The binder covered a surface of the UPF0102 protein H0T73_09090, from Chloroflexota, made up of an exposed strand near the C-terminus, an arginine-rich helix and the N-terminal segment. All structures and binding outcomes here were computational estimates, and none was measured.

Target sequence: MGRRDLHARGNRGELWAARALRAAGYRILARRWRIPGGEIDLIAEDGDGYAFVEVKTRQDHRFGSPEAAVGRRKLARLHRAAEQWLADEVGDAPVAWRVDVVAVEMDAHQGALPRRITIFRYFEV

Starting binder: MKKEEIILDLDDEFIKKLLKHEADYIAKLIVEEAKEISKNKEELKENLEELYEEVMPERVKEMGLPPELKEEFEKLFKKAFEKYAEEVLKELE

Co-folded model of the target and the binder:
């Protein structure tokens, strides 16, 4: 549970996303969860159910890219991984879950600090 | 379908609140780990100090804070750690 967070692991954008999510009332359940053909940056829960989170750092200009098809392929991979995680950890019971995106805009003048973090809840393409 | 955005602009006031929240969170993790690996109060005191000395510099380095905020975070972290460590040590009295 909490022991996985004792030592900072992951890239800087993901760590700041996790901090923002915790401050917003999410509980982080897993990081960088992978299956063949899919990956989830963060898995969390809040009062509305499970959130499967994609983190996008602002220096990566692909967030909000003009090509919806690229976004749909990534989203499809995320949904497959989310369904596998739910099967593994929750089983067949119906539970509320969603996809969230966290955009982390790094401040070029403050080194490793973000300037803005935006949580897009119930993200759709 | 409840699309919504939560925007966190990290101005000076908000970044300090976020650092306080992070300091508090990690201090609790240290205390929880120390409790799990300790057999008695003397071991608990030792493990609390060892974990603090291991984890605090690692977290400060990872965050890459400018000197002013680094000093602020270190103070917040120490204060939170001392609070939670004192609480758990009193529970064993």
């Amino acid at each position: 549970m909490g022991r996985r967070d004792l030592h900072a692991r992951g890239n800087r954008g993901e760590l700041w996303a996790a901090r923002a999510l915790r401050a917003a009332g999410y509980r982080i359940l897993a990081r960088r969860w992978r299956i063949p053909g899919g990956e989830i940056d963060l898995i969390a829960e809040d009062g509305d159910g499970y959130a499967f989170v994609e983190v996008k750092t602002r220096q990566d200009h692909r967030f909000g890219s003009p090509e919806a098809a690229v976004g749909r392929r990534k989203l499809a991979r995320l949904h497959r991984a989310a369904e596998q995680w739910l099967a593994d950890e929750v089983g067949d019971a119906p539970v509320a879950w969603r996809v969230d995106v966290v955009a982390v805009e790094m401040d070029a003048h403050q080194g490793a600090l973000p300037r803005r973090i935006t949580i897009f809840r119930y993200f759709e393409v | 379908m409840k699309k919504e955005e939560i925007i966190l602009d990290l101005d000076d006031e908000f970044i300090k609140k976020l650092l306080k929240h992070e300091a508090d969170y990690i201090a609790k993790l240290i205390v929880e780990e120390a409790k799990e690996i300790s057999k008695n109060k003397e071991e608990l005191k030792e493990n609390l100090e060892e974990l603090y000395e291991e984890v605090m510099p690692e977290r400060v380095k990872e965050m890459g804070l400018p000197p002013e905020l680094k000093e602020e975070f270190e103070k917040l972290f120490k204060k939170a750690f001392e609070k939670y460590a004192e609480e758990v040590l009193k529970e064993l009295e």

In the starting model, the binder's strand paired with target residues I117 to R121. Its first helix lay against target W16, R19, R22 and A23, and both its first and second helices reached the target's N-terminal segment.

The first candidate carried L10M and E36K and was predicted to bind better. In the loop after the binder's strand, M10 kept leucine's backbone hydrogen bond to target R115 and its packing against P114 and I117, while trading R116 for W16. A long, flexible methionine may reach that aromatic ring more easily. In the first helix, E36 had made no stable contact, whereas K36 hydrogen-bonded to the backbone of target M1. Either mutation could have helped, and both were carried forward.

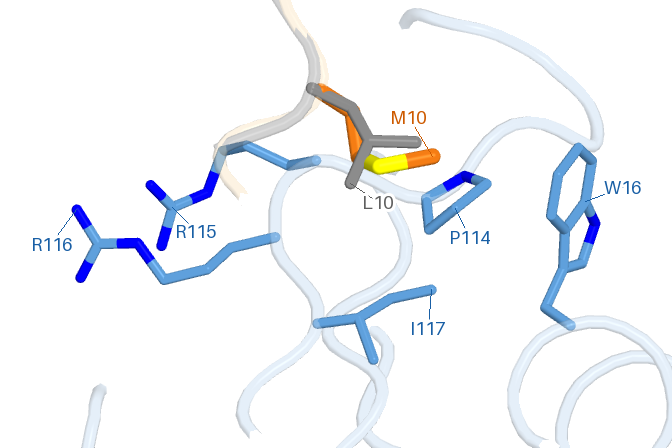
L10M beside target W16, P114, R115, R116 and I117, with the old side chain gray, the new one orange and target residues blue. Dashes in these pictures mark polar contacts in a single prediction; the text counts only contacts that most of the models share.

With E22A and E54L, predicted binding was far worse than for the best design so far. E22, in the first helix, had formed salt bridges with target R19 and R22. E54, in the second, had paired with target R3 and hydrogen-bonded to H7. The candidate could not be placed reliably, plausibly because neither replacement could complement those positive charges.

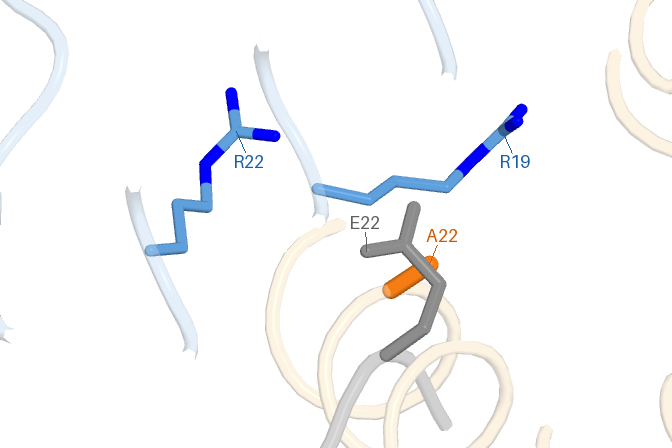
E22A with target R19 and R22.

E22K with E58W was also predicted to bind far worse. Lysine put a positive charge where glutamate had engaged two target arginines, and bulky tryptophan replaced a second-helix glutamate resting against target H7. Repulsion or crowding could have been responsible, but no dependable pose emerged to distinguish them.

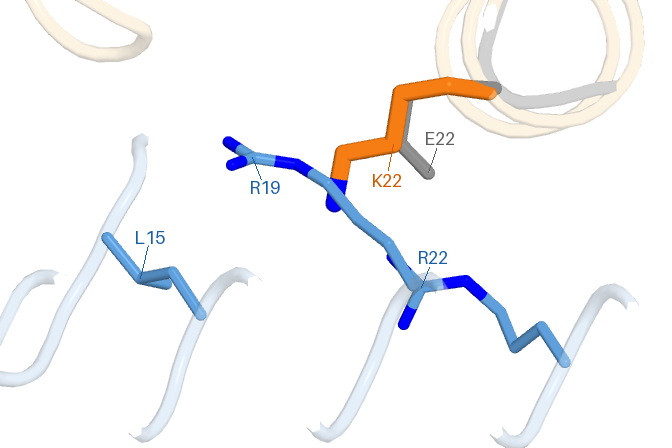
E22K, laid onto the earlier design's pose, with target L15, R19 and R22.

The candidate with E33L and E62V was predicted to bind worse. L33, in the first helix, retained glutamate's contacts with target G2, R3 and L6 and added M1. V62, in the second, still touched target A8 but lost L15 and the salt bridge to R19. Losing that charge pair was a plausible cause, though it was not isolated.

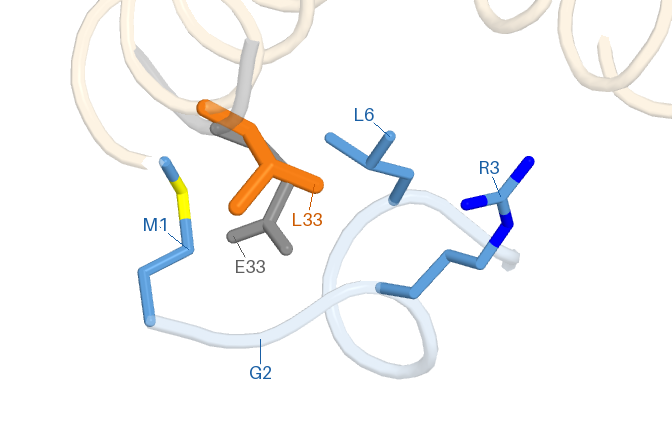
E33L with target M1, G2, R3 and L6.

K2I and D9G left predicted binding about the same. Binder position 2 only grazed target R121 and Y122 with either side chain. Glycine at the end of the strand gave up the salt bridge to target R116, and neighboring M10 lost its backbone bond to R115. New packing elsewhere, including binder F14 against target A23, may have compensated. Neither mutation was kept.

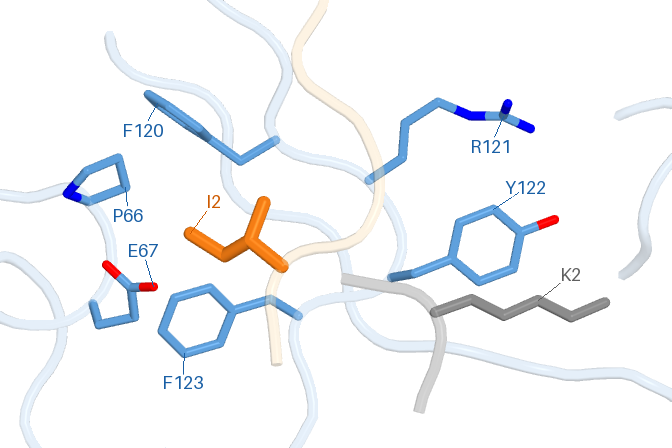
K2I, with the old binder laid onto the new pose, near target P66, E67, F120, R121, Y122 and F123.

Next came M10A and Y25H, which were predicted to bind far worse. A10 still held target R115 but no longer reached W16, P114 or I117. In the first helix, H25 lay against target R22 as tyrosine had. The contacts pointed to lost nonpolar packing at position 10, although histidine could have contributed.

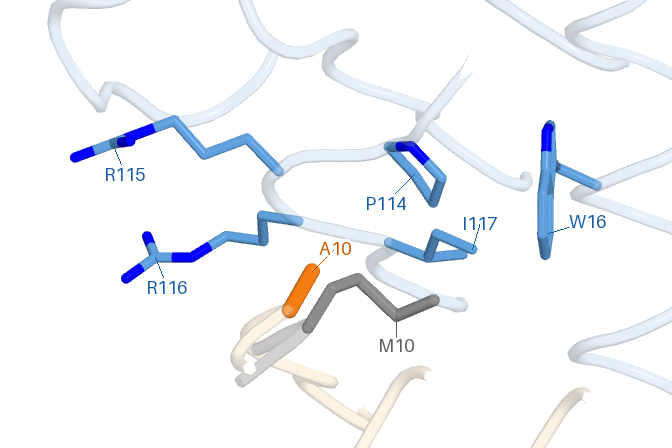
M10A with target W16, P114, R115, R116 and I117.

Combining I6Y with K36Y gave worse predicted binding. In the strand, Y6 preserved the backbone bond to target I119, while its packing shifted from R121 to I119. Y36 lost lysine's hydrogen bond to target M1, and binder E33 and L51 also shed contacts nearby. A looser hold on the target's N-terminus may have been the cost.

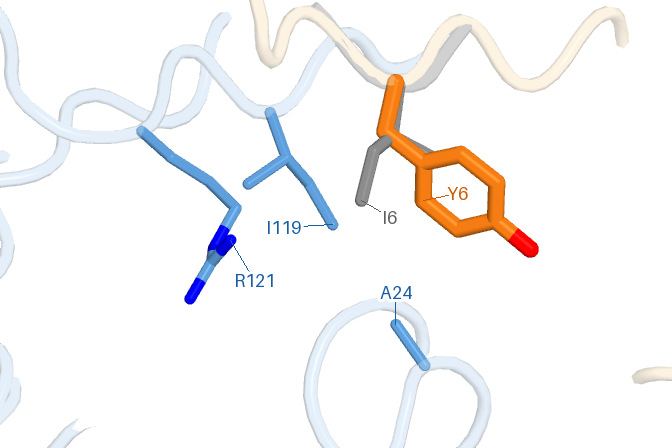
I6Y with target A24, I119 and R121.

Predicted binding was essentially unchanged by E4D and R59K, and neither was retained. The shorter acid in the strand kept both the backbone bond and the salt bridge to target R121. In the second helix, R59 had hydrogen-bonded to the backbone of target D5 and L6, whereas K59 only brushed L6 and A8. A new salt bridge from binder E58 to target R9 may have offset that loss.

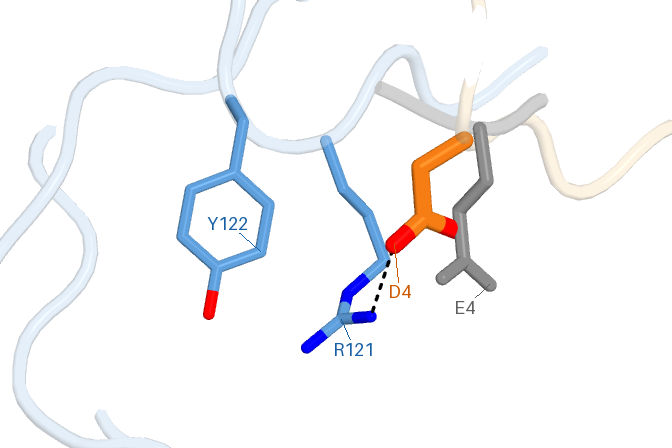
E4D with target R121 and Y122.

A candidate bearing M10L and V55A was predicted to bind worse. Restoring leucine removed the contact with target W16, and alanine in the second helix fell short of target L6, which valine had touched. Each mutation thus gave up a nonpolar contact, and either might explain the decline.

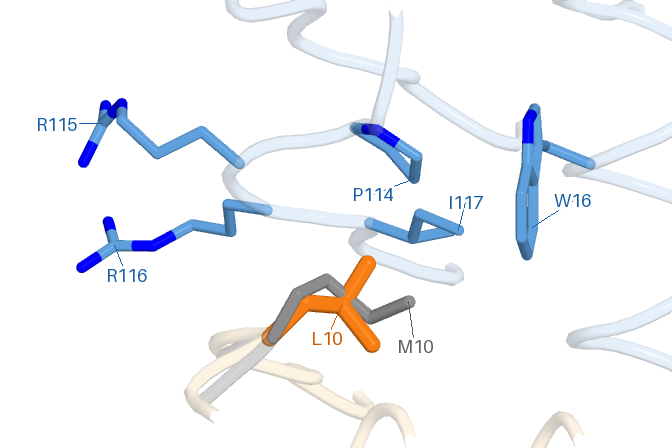
M10L with target W16, P114, R115, R116 and I117.

M1H together with E5I was predicted to bind better. The binder's first residue went from no stable contact to a glancing one with target Y122. In the strand, I5 packed against target F120 as glutamate had. Isoleucine favors strands and suits an aromatic neighbor, which may have helped, but the contacts did not clearly explain the gain; binder K36 even lost its hydrogen bond. Both mutations joined the best design so far.

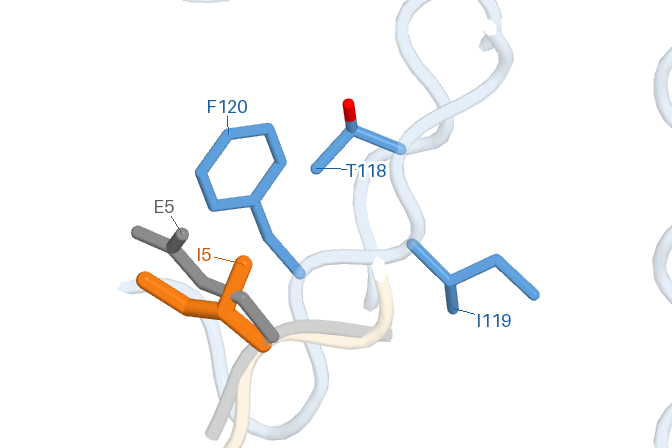
E5I with target T118, I119 and F120.

For E4I and H21F, the prediction was worse binding. I4 kept its backbone bond and packing with target R121 but could not form the salt bridge. F21, in the first helix, touched target R22 and A23 just as histidine had. The lost charge pair was the only visible difference, but that did not establish it as the cause, and the larger, nonpolar ring might have fitted poorly.

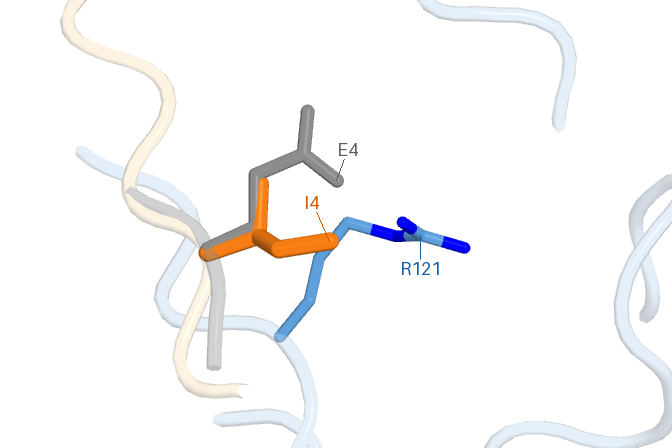
E4I with target R121.

M10L, this time paired with V55Y, was predicted to bind worse. L10 again missed target W16. Y55 kept valine's contact with target L6 and added packing and a hydrogen bond with H7, but binder L18 lost target W16 and R19. Two declines involving leucine suggested a preference for methionine at position 10, though position 55 had changed both times.

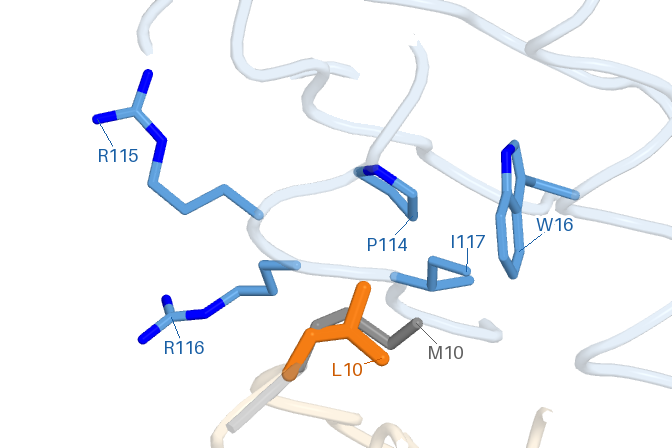
M10L among target W16, P114, R115, R116 and I117.

The candidate with L8N and H21T was predicted to bind better. In the strand, N8 kept the backbone pairing with target I117 and exchanged leucine's packing for another hydrogen bond to that residue's backbone. The smaller T21 still touched target R22 and A23. Binder F14 now packed against target A20, and binder K17 bonded to the backbone of A23, suggesting that the first helix had settled more closely. Both mutations were carried forward, their separate effects unknown.

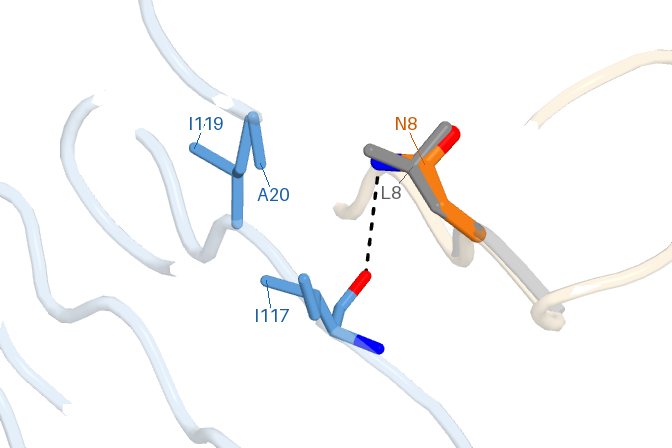
L8N with target A20, I117 and I119.

E4N and I7V made no appreciable difference to predicted binding and were set aside. N4 lost the salt bridge and packing with target R121 but kept the backbone bond. Further along the strand, V7 rested against target R116 as isoleucine had. The strand pairing seemed to matter more here than the charge.

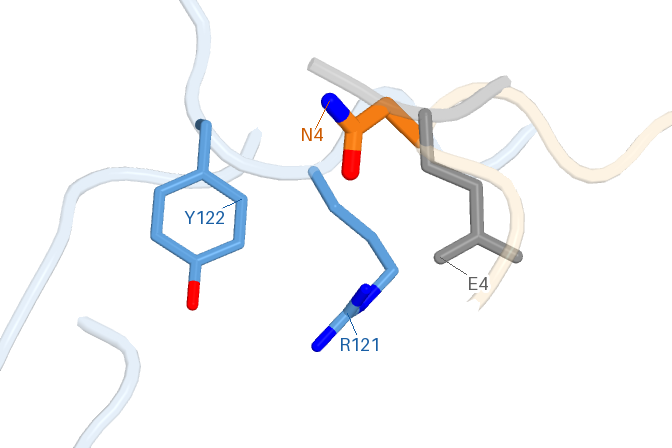
E4N with target R121 and Y122.

With E4N and L92A, predicted binding again held level, and the best design so far was unchanged. N4 made only the backbone bond to target R121, and position 92, in the third helix, had no stable target contact before or after. This supported the inference that the salt bridge at position 4 was dispensable.

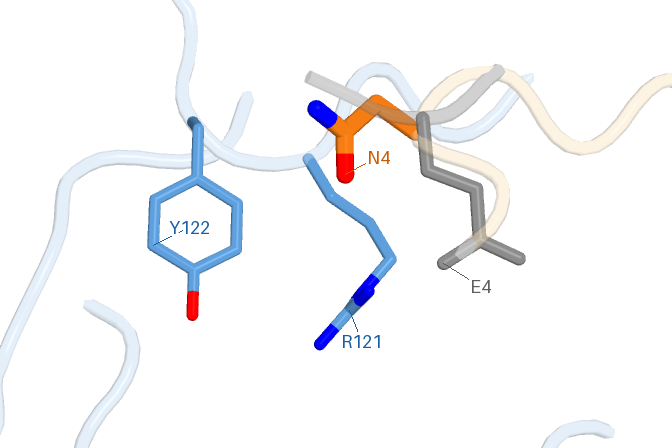
E4N beside target R121 and Y122.

H1N with L29V was predicted to bind about as well as the best design so far, and was not adopted. N1 lost histidine's faint contact with target E124. In the first helix, V29 touched target D5 and L6 as well as M1, while binder E54 lost its salt bridge to target R3. These changes may have balanced out.

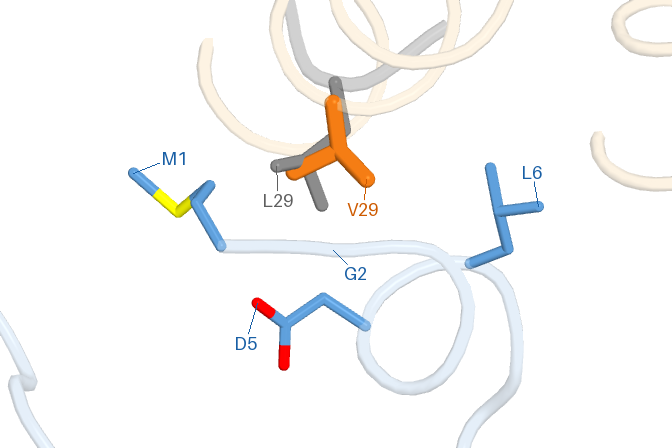
L29V with target M1, G2, D5 and L6.

The best design overall carried M1H, E5I, L8N, L10M, H21T and E36K. It had a confidently modelled interface and was predicted to bind far better than the start.

Final binder: HKKEIIINDMDDEFIKKLLKTEADYIAKLIVEEAKKISKNKEELKENLEELYEEVMPERVKEMGLPPELKEEFEKLFKKAFEKYAEEVLKELE

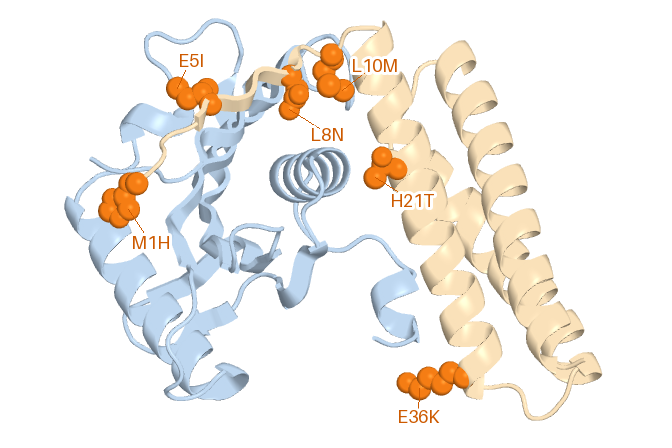
The final complex, with the target pale blue, the binder pale orange and side chains that differ from the start as orange spheres.

The predictions favored a binder strand whose positions 4, 6 and 8 paired with the backbone of target R121, I119 and I117. Isoleucine at 5 and asparagine at 8 suited it, and position 4 accepted glutamate, aspartate or asparagine. Position 10 favored methionine, beside target P114 and R115, although its W16 contact was absent from the final model.

On the binder's helices, the predictions favored acids at 22, 54 and 62, facing target R19, R22 and R3, along with compact threonine at 21, lysine at 36 near target M1, and valine at 55 against target L6. They argued against removing those acids, reversing the charge at 22, shrinking 10 or 55 to alanine, and placing large aromatics at 6, 21, 36, 55 or 58. Because mutations came in pairs, each single-position preference remained an inference.